The target is a DJ-1/PfpI domain-containing protein from Bacillus, possibly just one domain of it.

Target sequence: MKKILLFVYPTFAEFEITVATALLKKKYEIITAGLTKEMIISETGLQVQPHIELSEVRVEEYEGIIIPGGDEIHMKEAKPLFQLFVNFLSKEN

Starting nanobody, numbered sequentially along its chain: QVQLQESGGGLVQSGGSLRLSCAASRNGSTIVGTGWYRQAPGNQRELVASIFSNGDINYVDSVKGRFTISRDIAENTVYLQMNSLNPEDTAVYYCKGIAQRGVIFRKYWGKGTQVTVSS

Predicted complex (target, then binder):
């Protein structure tokens, strides 16, 4: 089954992804990644344990990436996320 | 669903120039990054140049100074200007894009355009 990467980070807006994940789950396995594997608390208080950390991501395994909005996606996530997109574009797949 | 279409390939003599275009369909998605790849027979596809919507541009060393990637936002098109071509540039050139719709980013490939450089 093809995979979609869902990036989660402190205070992410789960509202923005609920419909997308519900629809994508019908065709895709959804793998959550955080900057680390530490538990993430969403904007409304949901506790989310990432499956993997960002450094473990092999972007060629994924057909797409979901990045929710939120107040806390800032400087510490910006550079690793940009590198993720660079890899997503630059890998052969 | 985004569709990418390459054009501008063809046969050209060594030292010549070609301009490739990668046009993206407009169906509610925004292209946030585009890369040009090439694949010669018997080789793996290799990234040649990339451009992101934030203005970040990268080239592989073998084409620096000869190739220029650019984009026309209004036409939703990315170009690869290829100057000083040599036979080693002969390949099928593919564009690859990352398209954003809402919170979702997906990758798409074009079907490719042939570039043949004669000696």
């Amino acid at each position: 089954m093809k995979k979609i990467l869902l990036f989660v980070y402190p205070t992410f807006a789960e509202f923005e992804i609920t419909v997308a994940t519900a629809l994508l789950k019908k065709k895709y396995e959804i793998i959550t990644a955080g900057l680390t594997k530490e538990m993430i608390i969403s904007e409304t208080g949901l506790q989310v344990q990432p499956h993997i950390e960002l450094s473990e991501v092999r972007v060629e395994e994924y057909e797409g990436i979901i990045i929710p909005g939120g107040d806390e996606i800032h400087m510490k996530e910006a550079k690793p996320l940009f590198q993720l997109f660079v890899n997503f574009l630059s890998k052969e797949n | 669903q985004v569709q990418l279409q390459e054009s501008g390939g063809g046969l050209v003599q060594s030292g010549g120039s070609l301009r490739l275009s990668c046009a993206a369909s407009r169906n509610g998605s925004t292209i946030v990054g585009t890369g040009w790849y090439r694949q010669a027979p018997g080789n793996q596809r290799e990234l040649v140049a990339s451009i992101f919507s934030n203005g970040d541009i990268n080239y592989v060393d073998s084409v620096k100074g000869r190739f220029t990637i650019s984009r026309d936002i209004a036409e939703n098109t990315v170009y690869l200007q290829m100057n000083s071509l040599n036979p080693e540039d002969t390949a099928v050139y593919y564009c690859k894009g990352i398209a954003q719709r809402g919170v979702i980013f997906r990758k798409y490939w074009g079907k490719g355009t042939q570039v043949t450089v004669s000696s």

Nothing here has been measured: all structures and effects on binding are a model's predictions.

## Design 1: S53D

Is the S53D variant predicted to strengthen or weaken binding to the target?

Result: Predicted to strengthen it. Neither serine nor aspartate at this CDR2 position keeps a steady hold on the target. The binder's Y37 newly rests against target E92, but the contacts give no direct explanation. S53D is carried forward, and this design becomes the incumbent, the best so far.

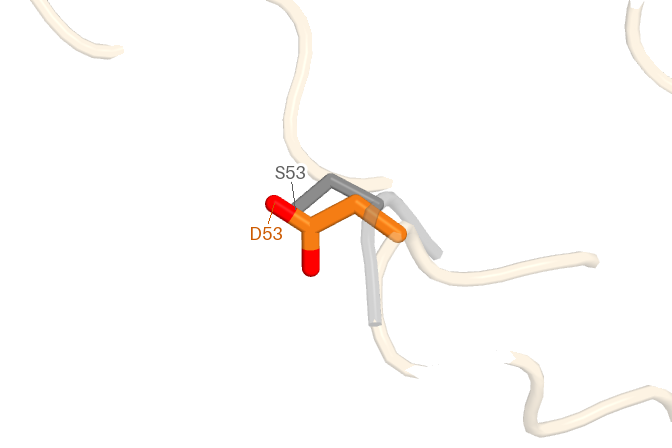
S53D, with the old side chain gray and the new one orange; target residues, blue in these close-ups, are too distant to appear. In every panel, a dashed line is a polar contact in that particular model; only those that persist from model to model count as bonds in the text.

## Design 2: G33P

Could you tell me whether G33P tends to improve or spoil predicted binding?

Result: It tends to spoil it badly. The CDR1 glycine only grazes target L89, and with proline no reliable pose emerges. Proline's ring may crowd the site or restrict the backbone. G33 stays.

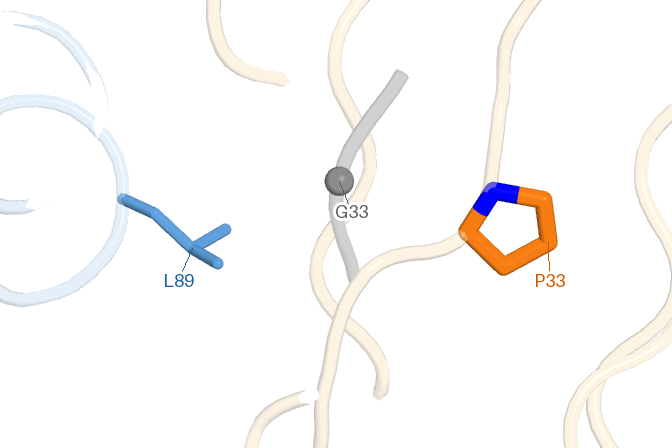
G33P laid onto the earlier pose, beside target L89.

## Design 3: I98S

After I98S, how well is this binder expected to bind?

Result: Probably far less well than before. In CDR3, I98 nestles against F85, F88 and L89 on a target helix, whereas the serine variant cannot be placed with confidence. A small polar side chain presumably leaves this hydrophobic patch uncovered. I98 stays.

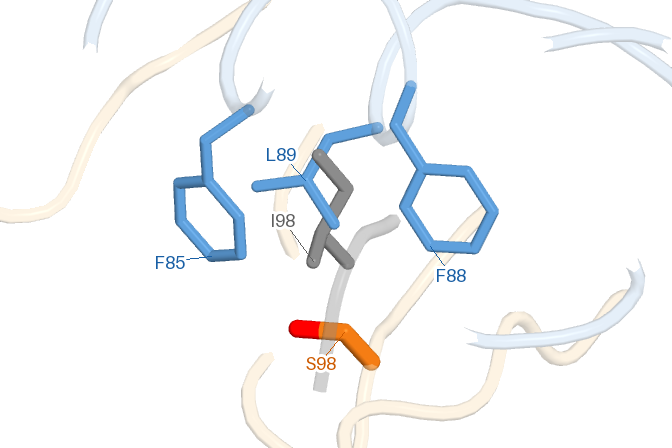
I98S with target F85, F88 and L89.

## Design 4: T30I

Is T30I predicted to strengthen or weaken binding?

Result: Neither; predicted binding stays about the same. This CDR1 position has no lasting target contact with either side chain. Elsewhere, the binder's R106 loses its hydrogen bond to target Y28, and its W109 leaves target N93, at no evident cost. The incumbent stands.

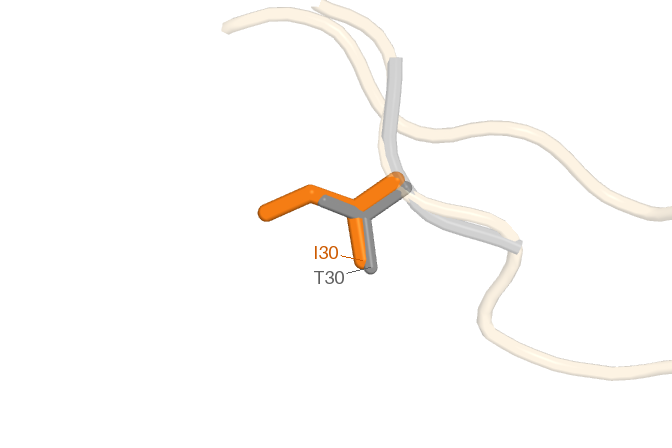
T30I, with no target residue near enough to draw.

## Design 5: N54D

Does the N54D substitution tend to improve or spoil predicted binding?

Result: It tends to spoil it severely. N54 in CDR2 lies against target F82, and aspartate yields no dependable pose. The shapes are similar, so charge is the likely problem: a carboxylate suits an aromatic face poorly, and the binder's D53 and D56 are already close by. N54 stays.

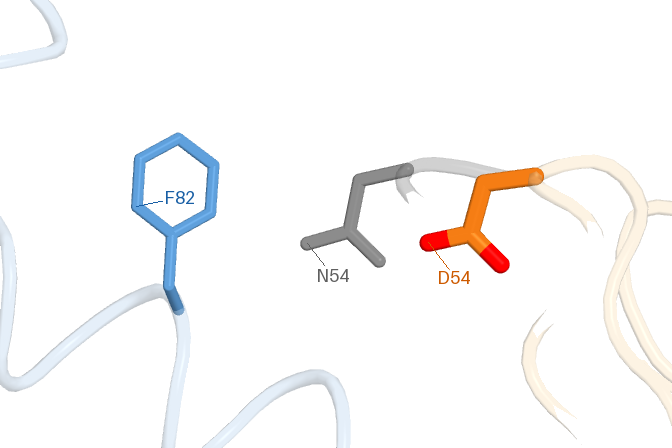
N54D beside target F82.

## Design 6: N58D

After N58D, how well is the binder expected to bind?

Result: Probably about as well as before. This CDR2 position makes no steady target contact before or after, which may be why it tolerates the same swap that position 54 does not. The substitution is not kept.

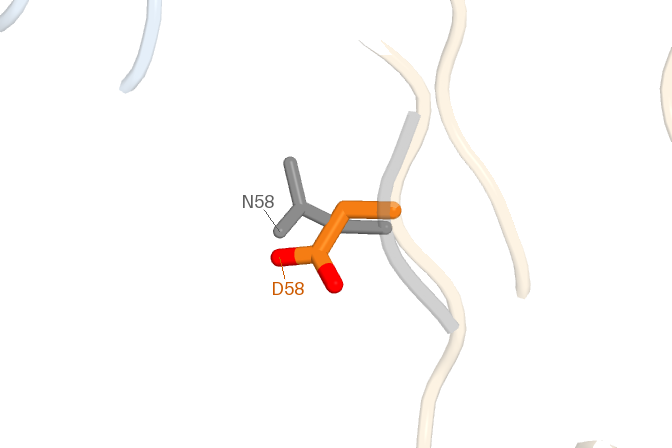
N58D, with no target residue within drawing range.

## Design 7: F52V

Is the F52V variant predicted to bind more strongly or more weakly?

Result: Predicted to bind more weakly. The CDR2 phenylalanine spans target F82, F85, V86 and L89, while valine reaches only F85 and V86. The binder's D56 also loses F82 and its K96 loses L89, although its S50 now touches L89. Valine seems too small for this surface, and F52 stays.

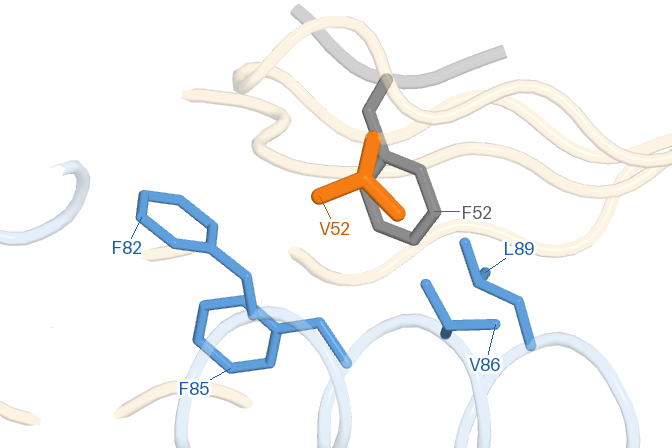
F52V with target F82, F85, V86 and L89.

## Design 8: Q100H

Could you say whether Q100H tends to improve or spoil predicted binding?

Result: It tends to spoil it. Neither residue at this CDR3 position engages the target steadily. The binder's V103 even gains packing with target I17, I67 and P68, so the contacts leave the decline unexplained. The incumbent stands.

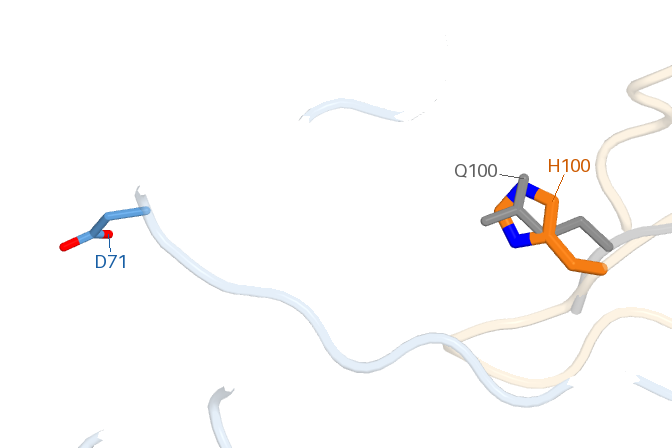
Q100H near target D71.

## Design 9: I98L

After I98L, how well is this binder expected to bind?

Result: Probably much less well than before. Leucine keeps target F85 and F88 but misses L89, and the binder's K96 loses its hydrogen bond to the L89 backbone. New contacts from the binder's V103 and K107 do not compensate. Leucine matches isoleucine in size but branches farther from the backbone, suggesting that shape matters here as well as hydrophobicity. I98 stays.

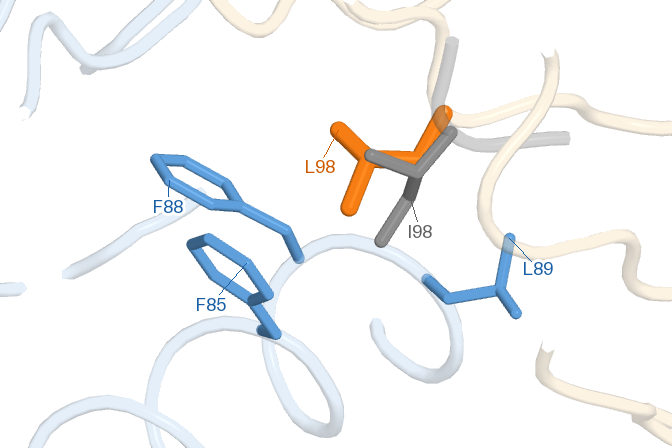
I98L with target F85, F88 and L89.

## Design 10: D56E/G97L/F105D

Is D56E/G97L/F105D predicted to strengthen or weaken binding?

Result: Predicted to weaken it greatly. The binder adopts a different pose. In CDR2, position 56 trades packing on target F82 for a salt bridge with target K79; in CDR3, position 97 still has no steady contact. The binder's F105 lies against target I67 and F85 and forms a backbone hydrogen bond with I65, whereas D105 merely brushes target E63 and F88. Replacing that ring with a charge is a plausible cause, but no design isolates it. All three substitutions are dropped.

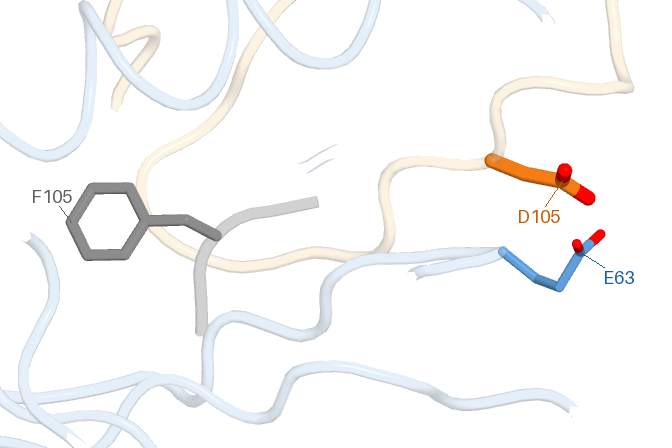
F105D near target E63, with the old binder laid onto the new pose.

## Design 11: G33K

Does G33K tend to improve or spoil predicted binding?

Result: It tends to spoil it badly. Glycine's light touch on target L89 gives way to a complex with no trustworthy pose. Since lysine and proline fare alike, this CDR1 position may have little room for a side chain. G33 stays.

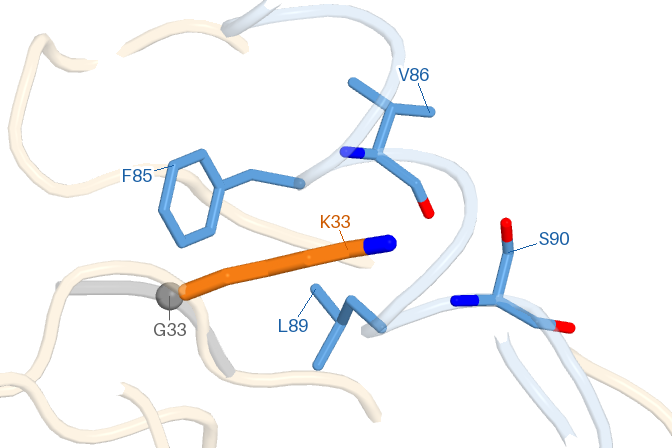
G33K laid onto the earlier pose, with target F85, V86, L89 and S90.

## Design 12: S29H/V103G/R106M

After S29H/V103G/R106M, how well is the binder expected to bind?

Result: Probably less well than before. CDR1 position 29 remains without steady contact. In CDR3, G103 keeps the backbone hydrogen bond to target I67 but lacks valine's packing on I66. Position 106 exchanges a hydrogen bond to target Y28 for packing on I4, E63 and G64, and the binder's K107 also engages E63. Meanwhile the binder's F52 and D56 lose target F82, and its I98 loses F85. The decline cannot be pinned on one substitution, and none is kept.

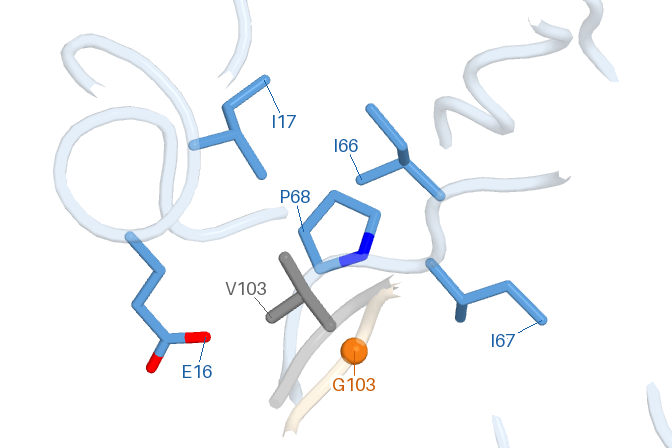
V103G with target E16, I17, I66, I67 and P68.

## Design 13: V103G

Is V103G alone predicted to strengthen or weaken binding?

Result: Predicted to weaken it greatly. Again the backbone bond to target I67 survives while packing on I66 disappears. New contacts from the binder's F52 to target M75 and its Q100 to target G70 do not make up for it. Valine probably both covers I66 and steadies CDR3; the milder decline in design 12 suggests that the other substitutions there partly offset its removal. V103 stays.

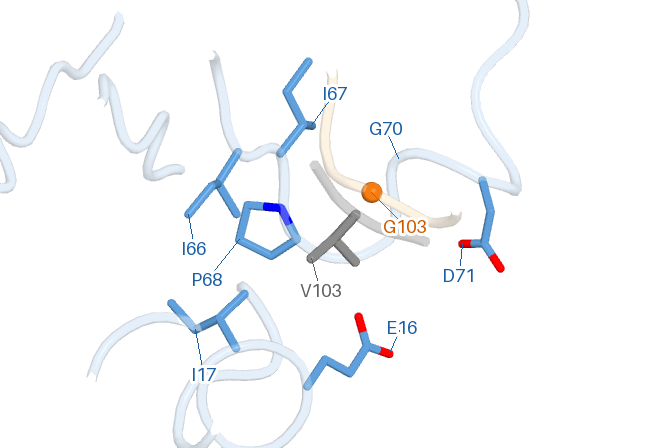
V103G with target residues including I66, I67, G70 and D71.

## Design 14: K107R

Could you tell me whether K107R tends to improve or spoil predicted binding?

Result: It tends to improve it. Like lysine, arginine at this CDR3 position hydrogen-bonds to the backbone of target Y62 and lies against F88 and N93, though a hydrogen bond to N93 is lost. The binder's I104 gains target G64 and I66, while its Y37 and K96 give up some contacts. Arginine's flat, hydrogen-donating tip may fit better, but the contacts do not settle this. K107R joins S53D in the new incumbent.

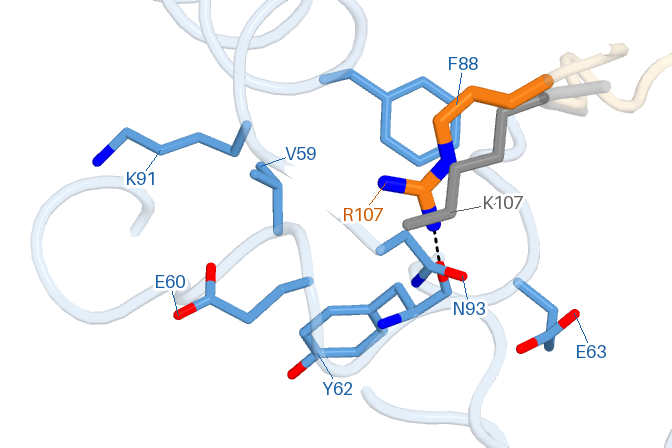
K107R with target residues including Y62, F88 and N93.

## Design 15: R107Y

After R107Y, how well is this binder expected to bind?

Result: Probably far less well than before. Arginine reaches the backbone of target Y62 while resting on F88 and N93; tyrosine gives no convincing pose. The site appears to need the flexible reach and positive tip that lysine and arginine share. R107 stays.

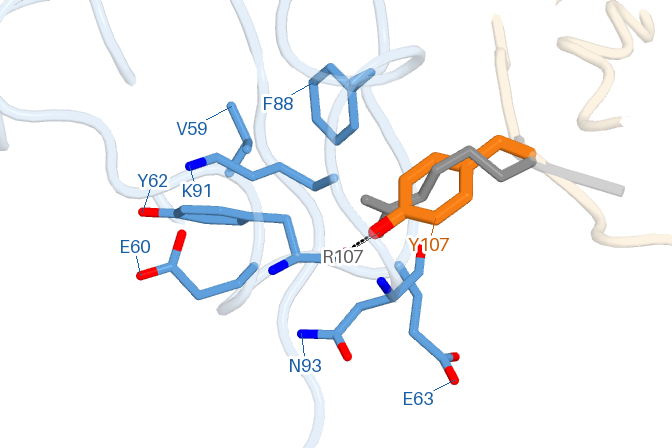
R107Y with target residues including Y62, F88 and N93.

## Design 16: F52V

With R107 in place, is F52V predicted to strengthen or weaken binding?

Result: Predicted to weaken it. Valine now retains only target V86, giving up F82, F85 and L89, and the binder's D56 again loses F82. The binder's V32 picks up F85 and its Y37 regains target K91 and E92, apparently too little to replace the ring. The incumbent stands.

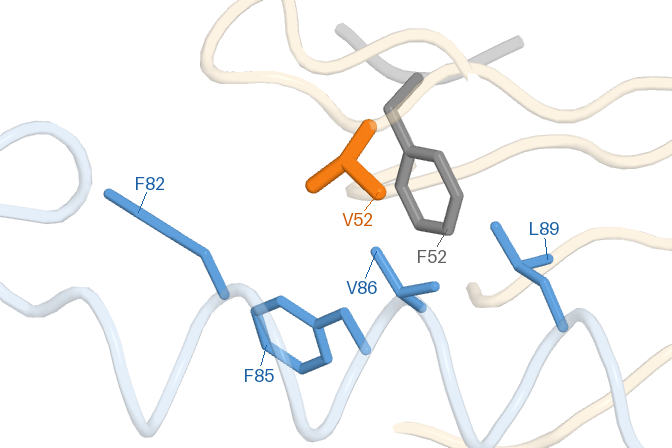
F52V with target F82, F85, V86 and L89.

## Design 17: F52Y/A99G/Q100K

Does F52Y/A99G/Q100K tend to improve or spoil predicted binding?

Result: It tends to improve it. Y52 keeps target V86 and L89 but releases F82 and F85. The binder's D56 also leaves F82, while in CDR1, V32 covers both target rings and I31 meets F85. In CDR3, position 99 still has no steady contact, but K100 forms a salt bridge with target D71 where glutamine had no steady partner. The charge pair and the repacking could both help, and no substitution can be credited alone. All three are kept.

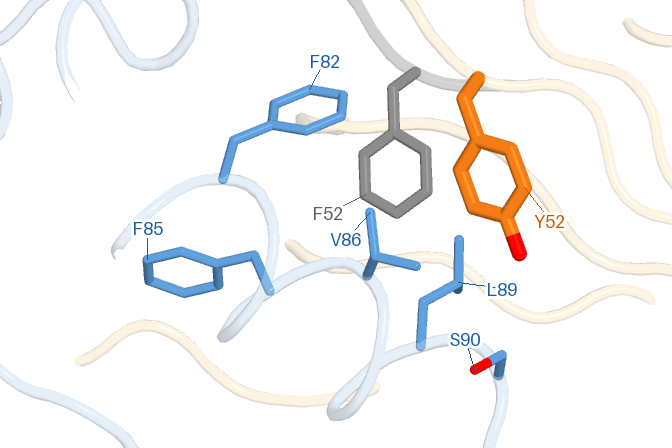
F52Y with target F82, F85, V86, L89 and S90.

## The final design

The best design overall is design 17, carrying F52Y/S53D/A99G/Q100K/K107R. Its interface is modelled with confidence, and it is predicted to bind far better than the starting nanobody.

Final sequence: QVQLQESGGGLVQSGGSLRLSCAASRNGSTIVGTGWYRQAPGNQRELVASIYDNGDINYVDSVKGRFTISRDIAENTVYLQMNSLNPEDTAVYYCKGIGKRGVIFRRYWGKGTQVTVSS

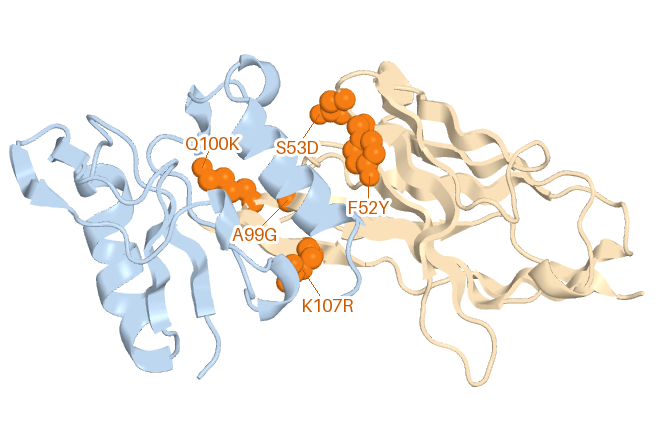
The final complex, with the target pale blue, the binder pale orange and the side chains that differ from the start as orange spheres.

## What does this target want from a binder?

The predictions favor close hydrophobic cover of the target's F82, F85, V86, F88 and L89. On the binder, that means isoleucine at 98, an aromatic ring at 52 that reaches L89, neutral asparagine at 54 and glycine at 33, with I31 and V32 adding cover. Along the target's I65 to I67, they favor the binder's V103, I104 and F105 for packing, with F105 also supplying a backbone hydrogen bond.

Around this core, the modelled binder holds the target's backbone through Y37, K96 and R107, with arginine preferred to lysine at 107. Its K100 pairs with target D71, though that substitution is never tested alone, and D53 is favored for reasons the contacts do not reveal.

The predictions argue against shrinking binder positions 52, 98 or 103, and against leucine at 98, proline or lysine at 33, histidine at 100, tyrosine at 107, and aspartate at 54 or, less certainly, 105.